# Nanobody design against a DUF4325 protein

The target is a bacterial DUF4325 domain-containing protein, possibly a single domain of it. Its site consists mostly of loops, with a few helical residues.

Target sequence: MEISILENFSEYPGLRHCKISDKSGEEFYHSVLNEKFYEVFSNDEKLIVDLDNTGGYASSFLDEAFGNLVFDFTLEKVKNKIEIISTQEPHWKDMILDKTFKEWENRRLQKVNPVVTLTHKPWYRLVENNLIKDVWESPVVV

Starting nanobody (VHH): QVQLVESGGGLVQAEGSLRLSCLVSGDIFTFETAGWYRQAPGKQREFVARITDGGSTFYADSVRGRFTISKDNSKKTLYLQMGSLQPEDTAVYYCRLLSDNDYWGQGTQVTVSS

Computed backbone of the complex, before any changes:
């Protein structure tokens, strides 16, 4: 399965959180990425995410979106099922796979929950090998 | 506090040229990406061109070969050199600087007459 930020989300991705930016990484995760990854989770298919041809990215956008993916599904389940295309800016692929995945797996193991800044529809999280759809985090007041 | 101020817009005949400038005022001139967007009446805002802090450039297909984005770090200024202008290039042009914040300029009007 292939999705692109350009066609499935925005021509101009914003910052980390919904409260501080339109088209945020938080919005992308909860409206697109979580459900798309769920759709490939139980089969041999990979999810390909194409970053090319947008107006560019803040690192915080990508960190929030792909960090939450690791938090909800674990690094073990994510690392071999997701592929990142970033031919215009190859360093985004490197940052996601080498820095974001590592940092958010550690965050998951230390039970430091993700921050949400708006209410989202229920989303999938892997709990004891079961995918459960729930509202896992409530918005914080910042 | 960062502010973006566009200039250089105006009325130009088809096949003409304009150079847009975006002065970045404030504490620092740093970004992960910076660029130009445009919005014609009744249309959605669309990507035109962007430049990374390292100087790599990218263009929408509709402007490739006609427009050139550049920057001058010492002047804290982004530029958009627009050539071979056509009536369909008529829009409000916005500069954007994306970093720890998402900054947009107020826009400058470009009108290309036939």
């Amino acid at each position: 399965m292939e999705i692109s930020i350009l066609e499935n989300f925005s021509e101009y991705p914003g910052l980390r959180h919904c409260k501080i930016s339109d088209k945020s990484g938080e919005e992308f995760y909860h409206s697109v990425l979580n459900e798309k990854f769920y759709e490939v989770f139980s089969n041999d298919e990979k999810l390909i995410v194409d970053l090319d041809n947008t107006g560019g990215y803040a690192s915080s956008f990508l960190d929030e979106a792909f960090g939450n993916l690791v938090f909800d599904f674990t690094l073990e389940k994510v690392k071999n099922k997701i592929e990142i295309i970033s031919t215009q800016e190859p360093h985004w692929k490197d940052m996601i796979l080498d820095k974001t995945f590592k940092e958010w797996e550690n965050r998951r193991l230390q039970k430091v929950n993700p921050v949400v800044t708006l209410t989202h529809k229920p989303w999938y999280r892997l709990v004891e090998n079961n995918l459960i759809k729930d509202v896992w985090e409530s918005p914080v007041v910042v | 506090q960062v502010q973006l101020v566009e200039s250089g817009g105006g009325l130009v005949q088809a096949e003409g040229s304009l150079r847009l400038s975006c002065l970045v005022s404030g504490d620092i001139f740093t970004f992960e990406t910076a660029g130009w967007y445009r919005q014609a009446p009744g249309k959605q805002r669309e990507f035109v061109a962007r430049i990374t802090d390292g100087g790599s450039t990218f263009y929408a297909d509709s402007v490739r070969g006609r427009f050139t984005i550049s920057k001058d770090n010492s002047k804290k200024t982004l530029y958009l050199q627009m050539g071979s202008l056509q009536p369909e290039d008529t829009a409000v042009y916005y500069c954007r600087l994306l970093s720890d914040n998402d900054y947009w300029g107020q826009g400058t009007q470009v009108t290309v007459s036939s």

Numbering runs sequentially along each chain, not by an antibody scheme. The site includes target Glu11 to Leu15, the glycine-containing stretch from Thr54 to Ser59, and Gln88 and Glu89. All structures and effects described here come from computational prediction, not measurement. Each variant makes replacements in the parent, the best binder so far, and is compared with it.

## 1. T33N/L98V

Binder Thr33 in CDR1 rests against target Gly56, and Leu98 in CDR3 against target Tyr57 and Ala58. The variant is predicted to bind far worse and is dropped. It has no reliable pose, and neither replacement can be singled out.

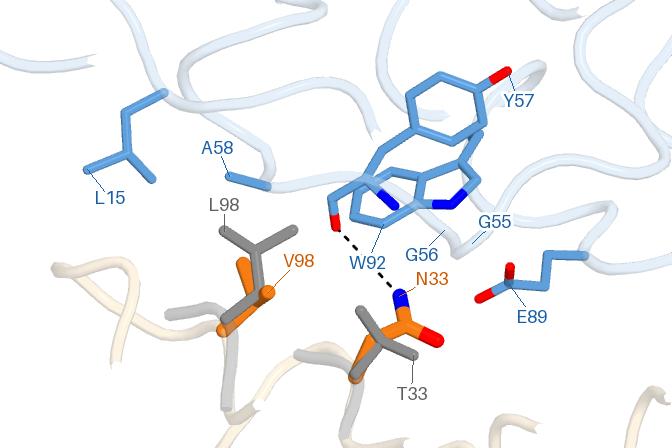
T33N/L98V near target Gly56, Tyr57 and Ala58, with old side chains gray, new ones orange and target residues blue. Here and below, any dashes link polar atoms that lie close in one sampled model; the text counts only contacts that most of the models share.

## 2. F58L

Phe58 in CDR2 lies against target Gln88 and Glu89. Leucine is predicted to be tolerated, and the parent stays. It still touches target Gln88, suggesting that the aromatic ring is dispensable.

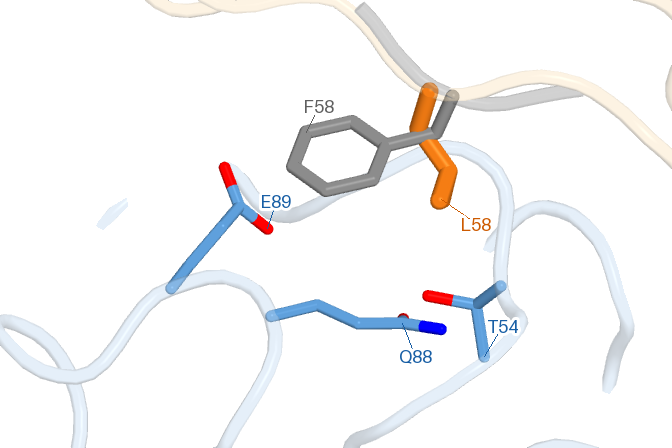
F58L beside target Thr54, Gln88 and Glu89.

## 3. R96H/S99D/D102Y

In CDR3, Arg96 hydrogen-bonds to the backbone of target Pro13, Ser99 grazes target Leu15 and Ala58, and Asp102 contacts that same leucine. The combination is predicted to be very damaging and is discarded. No dependable pose emerges, though histidine may be too short to preserve the backbone bond.

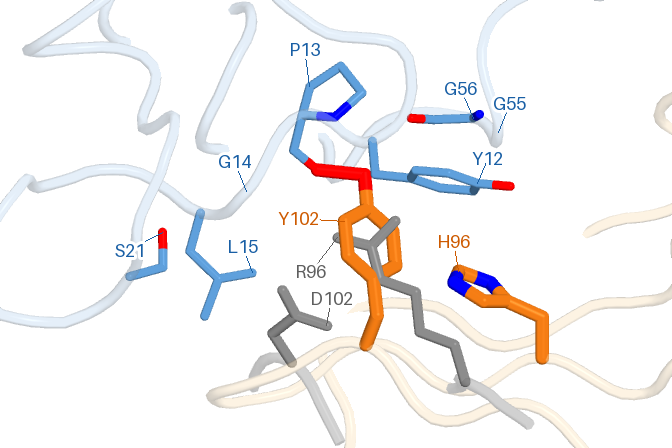
R96H and D102Y near target Pro13, Leu15 and Ser21.

## 4. R50H/N101L/D102V

Arg50 in CDR2 forms a salt bridge with target Glu89 and hydrogen-bonds to target Gln88 and the Thr54 backbone. In CDR3, Asp102 touches target Leu15 and Asn101 brushes it. Predicted binding is far worse, so the parent remains. The pose is uncertain, and losing the arginine's polar network is one possible cause.

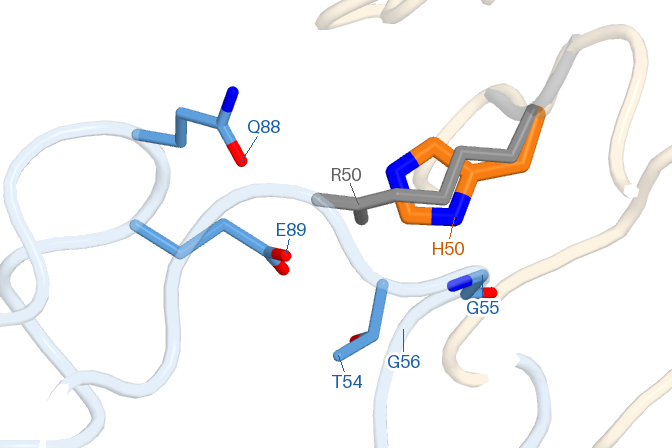
R50H laid onto the parent's pose, near target Thr54, Gln88 and Glu89.

## 5. T33R/R50N/F58S

Binder Thr33 touches target Gly56, while binder Arg50 and Phe58 both engage target Gln88 and Glu89. This variant is predicted to bind far better and becomes the parent.

The new Arg33 takes over the salt bridge to target Glu89, lies along target Gly56 and Tyr57, and hydrogen-bonds to the Tyr57 backbone. Binder Asn50 only skims target Gly55, and binder Ser58 has no lasting contact. Framework Arg45 and Phe47 gain contacts with target Tyr12 and Thr54 respectively, while binder Leu98 leaves target Tyr57 and Ala58. Position 33 probably places the positive charge better, although the three replacements are not separated here.

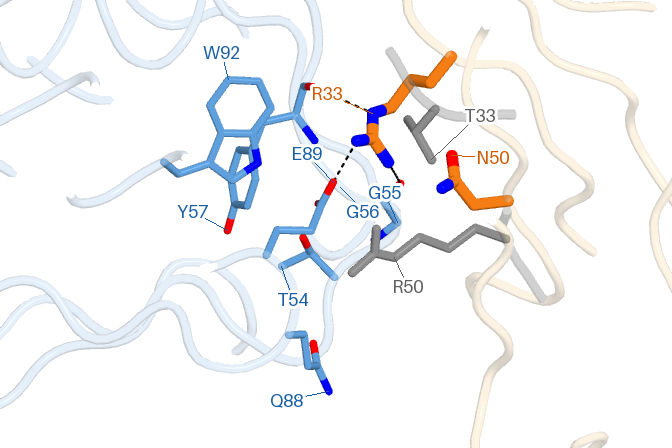
T33R and R50N near target Gly55, Gly56, Tyr57 and Glu89.

## 6. N50T

Asn50 in CDR2 scarcely reaches target Gly55. Threonine is predicted to be advantageous and is carried forward. It sits against that glycine and hydrogen-bonds to its backbone. Glycine leaves the main chain accessible, which likely suits a short side chain bearing a hydroxyl.

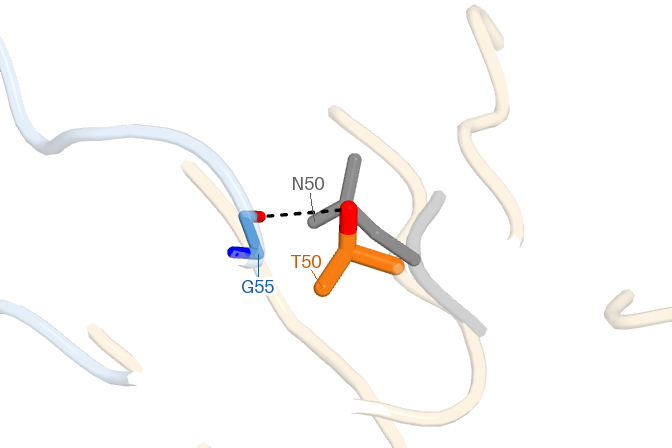
N50T beside target Gly55.

## 7. R33I/T50N/R96S

All three binder residues bond to target backbone: Arg33 at Tyr57, Thr50 at Gly55, and Arg96 at Tyr12 and Pro13. The variant is predicted to bind much worse and is set aside. It cannot be placed reliably. Besides reversing the previous gain, it removes two arginines that plausibly anchor separate target loops.

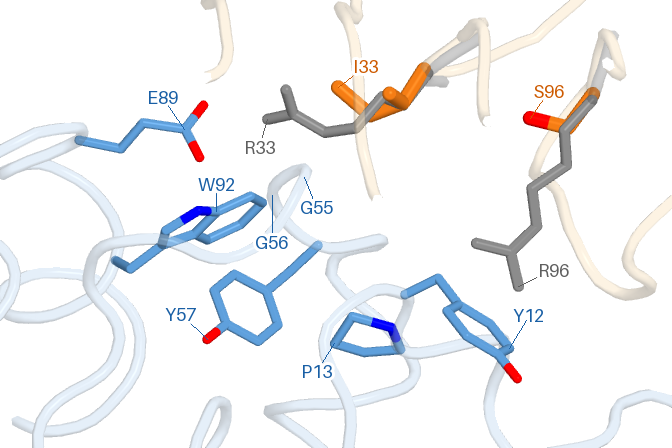
R33I and R96S laid onto the parent's pose, near target Tyr12, Pro13, Tyr57 and Glu89.

## 8. G54S

Gly54 in CDR2 makes no consistent target contact. Predicted binding is essentially unchanged, and the parent is retained. Serine finds no steady partner either, which probably explains the neutral result.

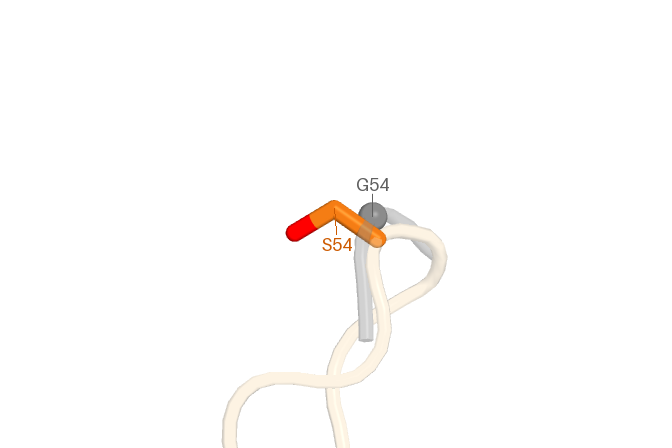
G54S, with no target residue close enough to draw.

## 9. E32D/R33S

In CDR1, Glu32 touches target Ala58 and hydrogen-bonds to the side chain and backbone of target Ser59, while Arg33 links target Tyr57 and Glu89. The pair of replacements is predicted to be severely damaging and is not kept. There is no trustworthy pose, but aspartate has less reach than glutamate and serine cannot form a salt bridge, so either could contribute.

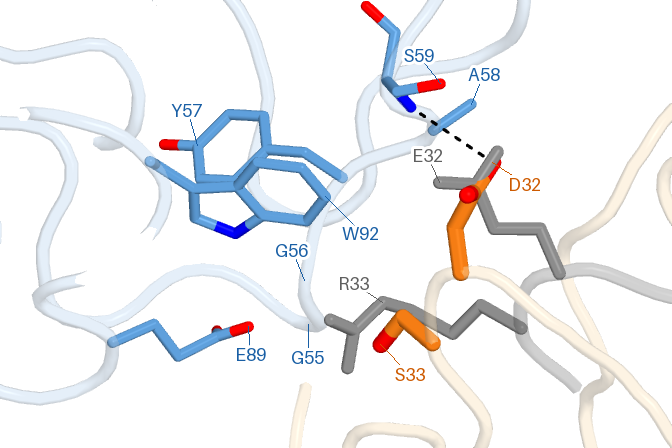
E32D/R33S near target Tyr57, Ala58, Ser59 and Glu89.

## 10. R33L/L98F/N101A

Binder Arg33 pairs with target Glu89. In CDR3, Leu98 rests on target Gly14 and Leu15, and Asn101 grazes target Leu15 and Ile20. Predicted binding is much worse, leaving the parent in place. The binding mode is unresolved. Lost charge at 33 is a plausible cause, as is added bulk at 98.

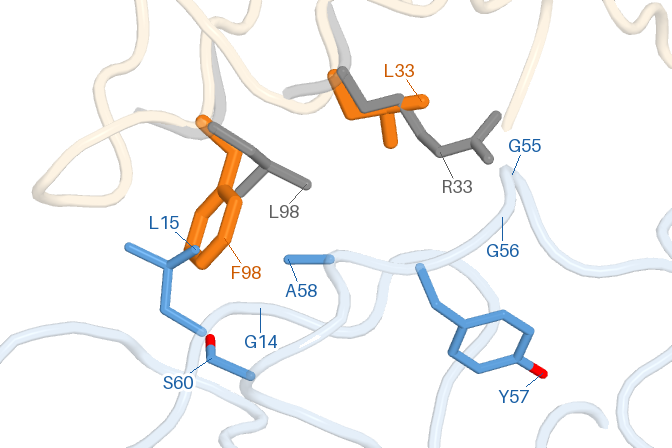
R33L and L98F laid onto the parent's pose, near target Gly14, Leu15 and Tyr57.

## 11. D100A

Asp100 in CDR3 has only marginal contact with target Leu15. Alanine is predicted to be tolerated, but is not adopted. It just brushes target Leu15 and Ile20, so the carboxylate appears to add little.

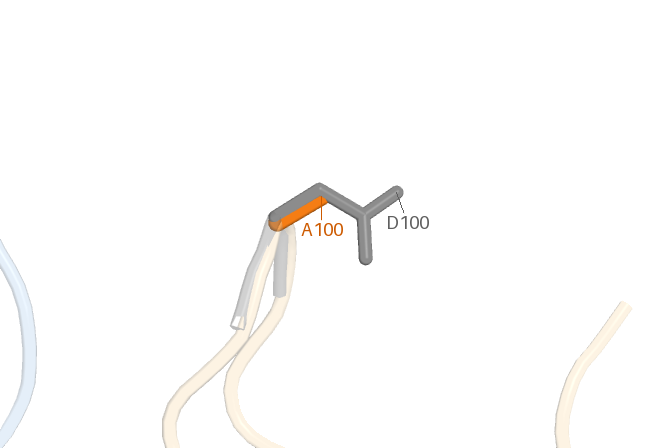
D100A, with no target residue near enough to show.

## 12. G54S/S58L

Neither Gly54 nor Ser58 in CDR2 contacts the target steadily. Together the replacements are predicted to be advantageous, and both enter the parent. Binder Leu58 now leans on target Glu89, while binder Ser54 remains unengaged. Since G54S alone is neutral, leucine likely supplies the gain, perhaps by covering the glutamate's aliphatic stem.

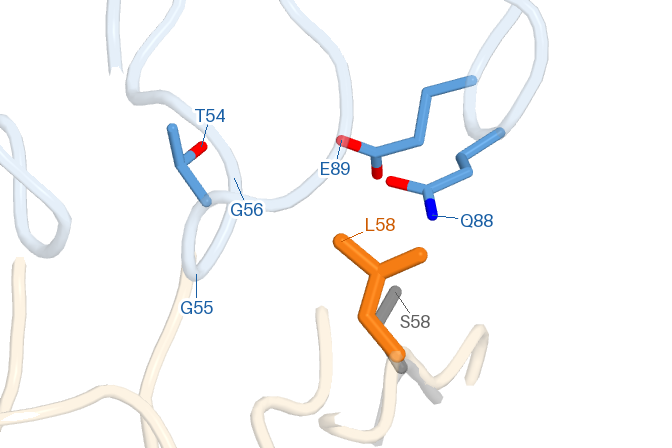
S58L near target Gln88 and Glu89.

## 13. N101D

Asn101 in CDR3 lightly touches target Leu15 and Ile20. The variant is predicted to bind about as well, and the parent stands. Aspartate keeps the same faint contacts, probably too peripheral for its charge to matter.

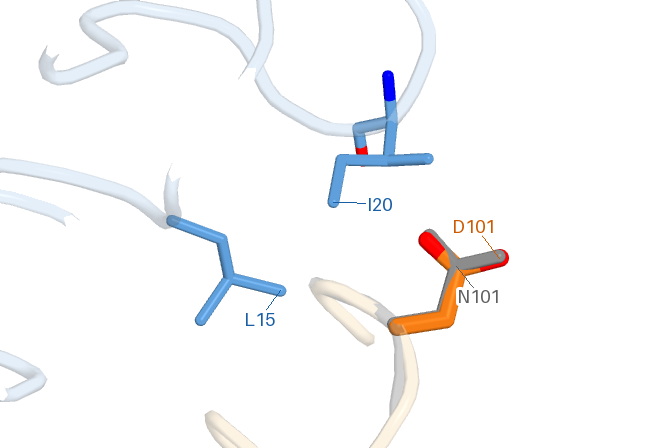
N101D beside target Leu15 and Ile20.

## 14. L58R

Leu58 in CDR2 contacts target Glu89. Arginine leaves predicted binding about the same, so leucine stays. The arginine touches target Gln88 and Glu89 and hydrogen-bonds to Gln88 and the target's Thr54 backbone. These extra bonds bring no clear gain, possibly because stripping water from a charged group offsets them.

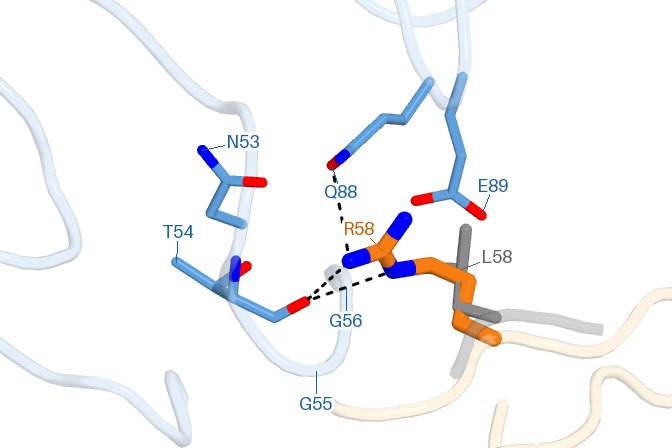
L58R near target Thr54, Gln88 and Glu89.

## 15. R33N/T50R/T52I

Binder Arg33 holds target Tyr57 and Glu89. In CDR2, Thr50 bonds to target Gly55 and Thr52 skims target Glu89. This variant is predicted to bind far worse and is rejected.

Binder Arg50 now supplies the salt bridge, Asn33 bonds to the target's Gly55 backbone, and binder Ile52 has no stable contact. The charge pair alone thus seems insufficient. Arginine at 33 may matter because it also engages target Gly56 and Tyr57.

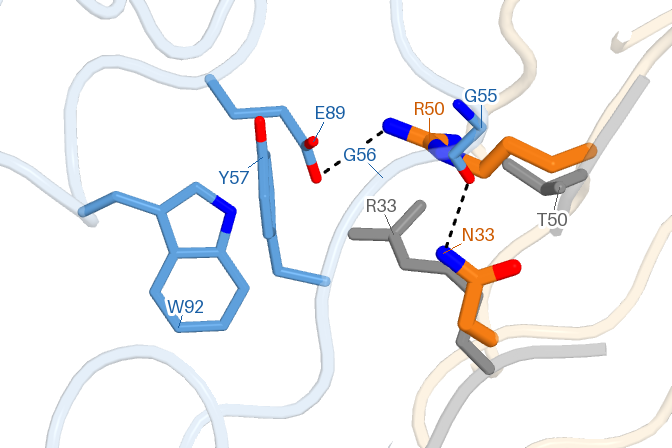
R33N and T50R near target Gly55, Tyr57 and Glu89.

## 16. R33S/D102G

Binder Arg33 contacts target Gly56, Tyr57 and Glu89, while Asp102 in CDR3 touches target Leu15 and hydrogen-bonds to target Ser21. The replacements are predicted to be highly damaging and are discarded. No convincing pose remains, possibly because polar contacts are removed in two regions at once.

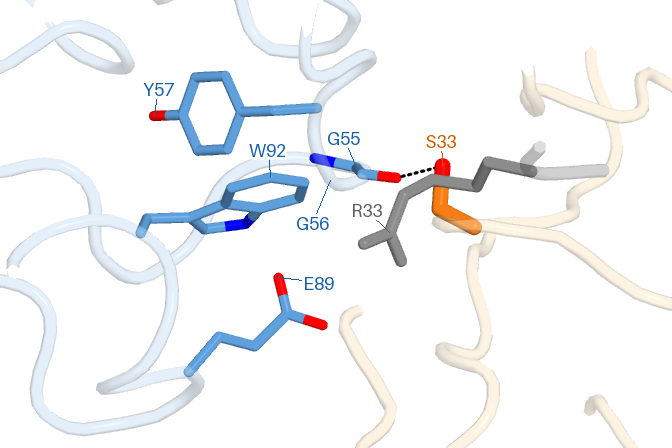
R33S near target Gly56, Tyr57 and Glu89.

## 17. R96Y

Arg96 in CDR3 lies against target Tyr12 and hydrogen-bonds to the backbone of target Tyr12 and Pro13. With tyrosine the binder is predicted to bind far worse, so arginine stays. The tyrosine touches target Leu15 instead, and binder Arg45 and Leu58 lose their contacts with target Tyr12 and Glu89. This single replacement isolates Arg96, whose flexible reach and multiple hydrogen-bond donors probably help seat the whole nanobody.

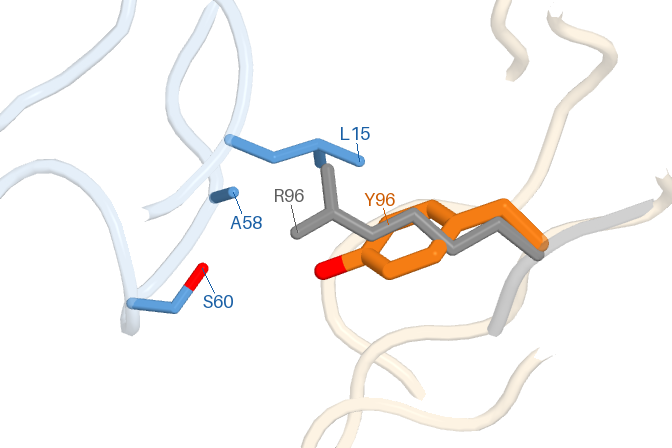
R96Y with the parent laid onto the new pose, near target Leu15, Ala58 and Ser60.

## 18. R33N/T50R/S99Y

Binder Arg33 bonds to target Tyr57 and Glu89, binder Thr50 to target Gly55, and Ser99 in CDR3 grazes target Leu15. The set is predicted to be strongly damaging and is not carried forward. Binder Asn33 again bonds to target Gly55 and binder Arg50 pairs with target Glu89, while the new tyrosine hardly engages. The resemblance to variant 15 points to the shared R33N/T50R as the likely cause.

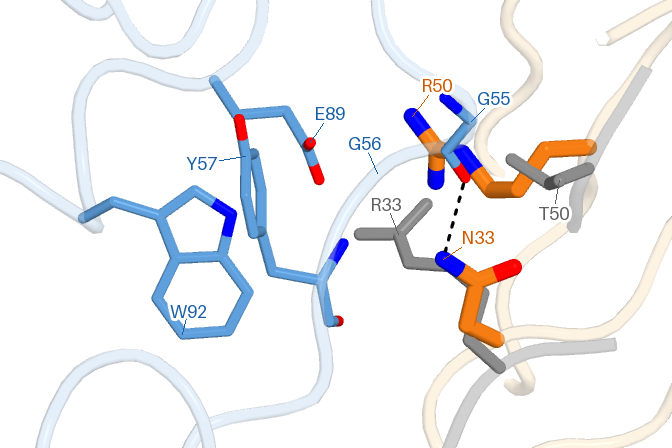
R33N and T50R beside target Gly55, Gly56 and Glu89.

## The final design and what the target favors

The best design is variant 12, which carries T33R/R50T/G54S/F58L relative to the start. It is predicted to bind far better than the starting nanobody, with a confidently modelled interface.

Final sequence: QVQLVESGGGLVQAEGSLRLSCLVSGDIFTFERAGWYRQAPGKQREFVATITDSGSTLYADSVRGRFTISKDNSKKTLYLQMGSLQPEDTAVYYCRLLSDNDYWGQGTQVTVSS

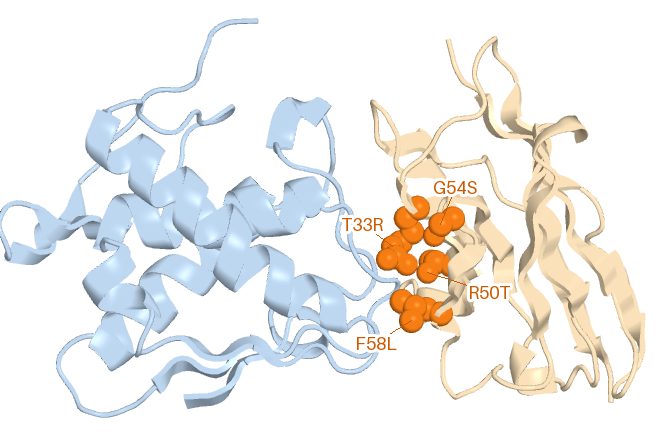
The final complex, with the target pale blue, the binder pale orange and side chains that differ from the start as orange spheres.

The predictions favor a binder that hydrogen-bonds to the backbone of the target's loops. Two binder arginines stand out: Arg33 joins the target's Tyr57 backbone to its Glu89, and Arg96 grips target Tyr12 and Pro13. Alongside Arg33, binder position 50 favors threonine against target Gly55, and position 58 a side chain long enough to reach target Glu89, either leucine or arginine.

Binder Glu32, Leu98 and Asp102 meet target Ser59, Leu15 and Ser21 respectively. They are sensible to keep, although none is replaced alone. Framework Tyr37, Arg45 and Trp104 gather around target Tyr12, and framework Phe47 covers target Thr54 and Gly55, but their importance is untested. Binder positions 54, 100 and 101 tolerate the single replacements tried.

The predictions argue against replacing binder Arg96 or moving the arginine from position 33 back to 50, even when the salt bridge survives.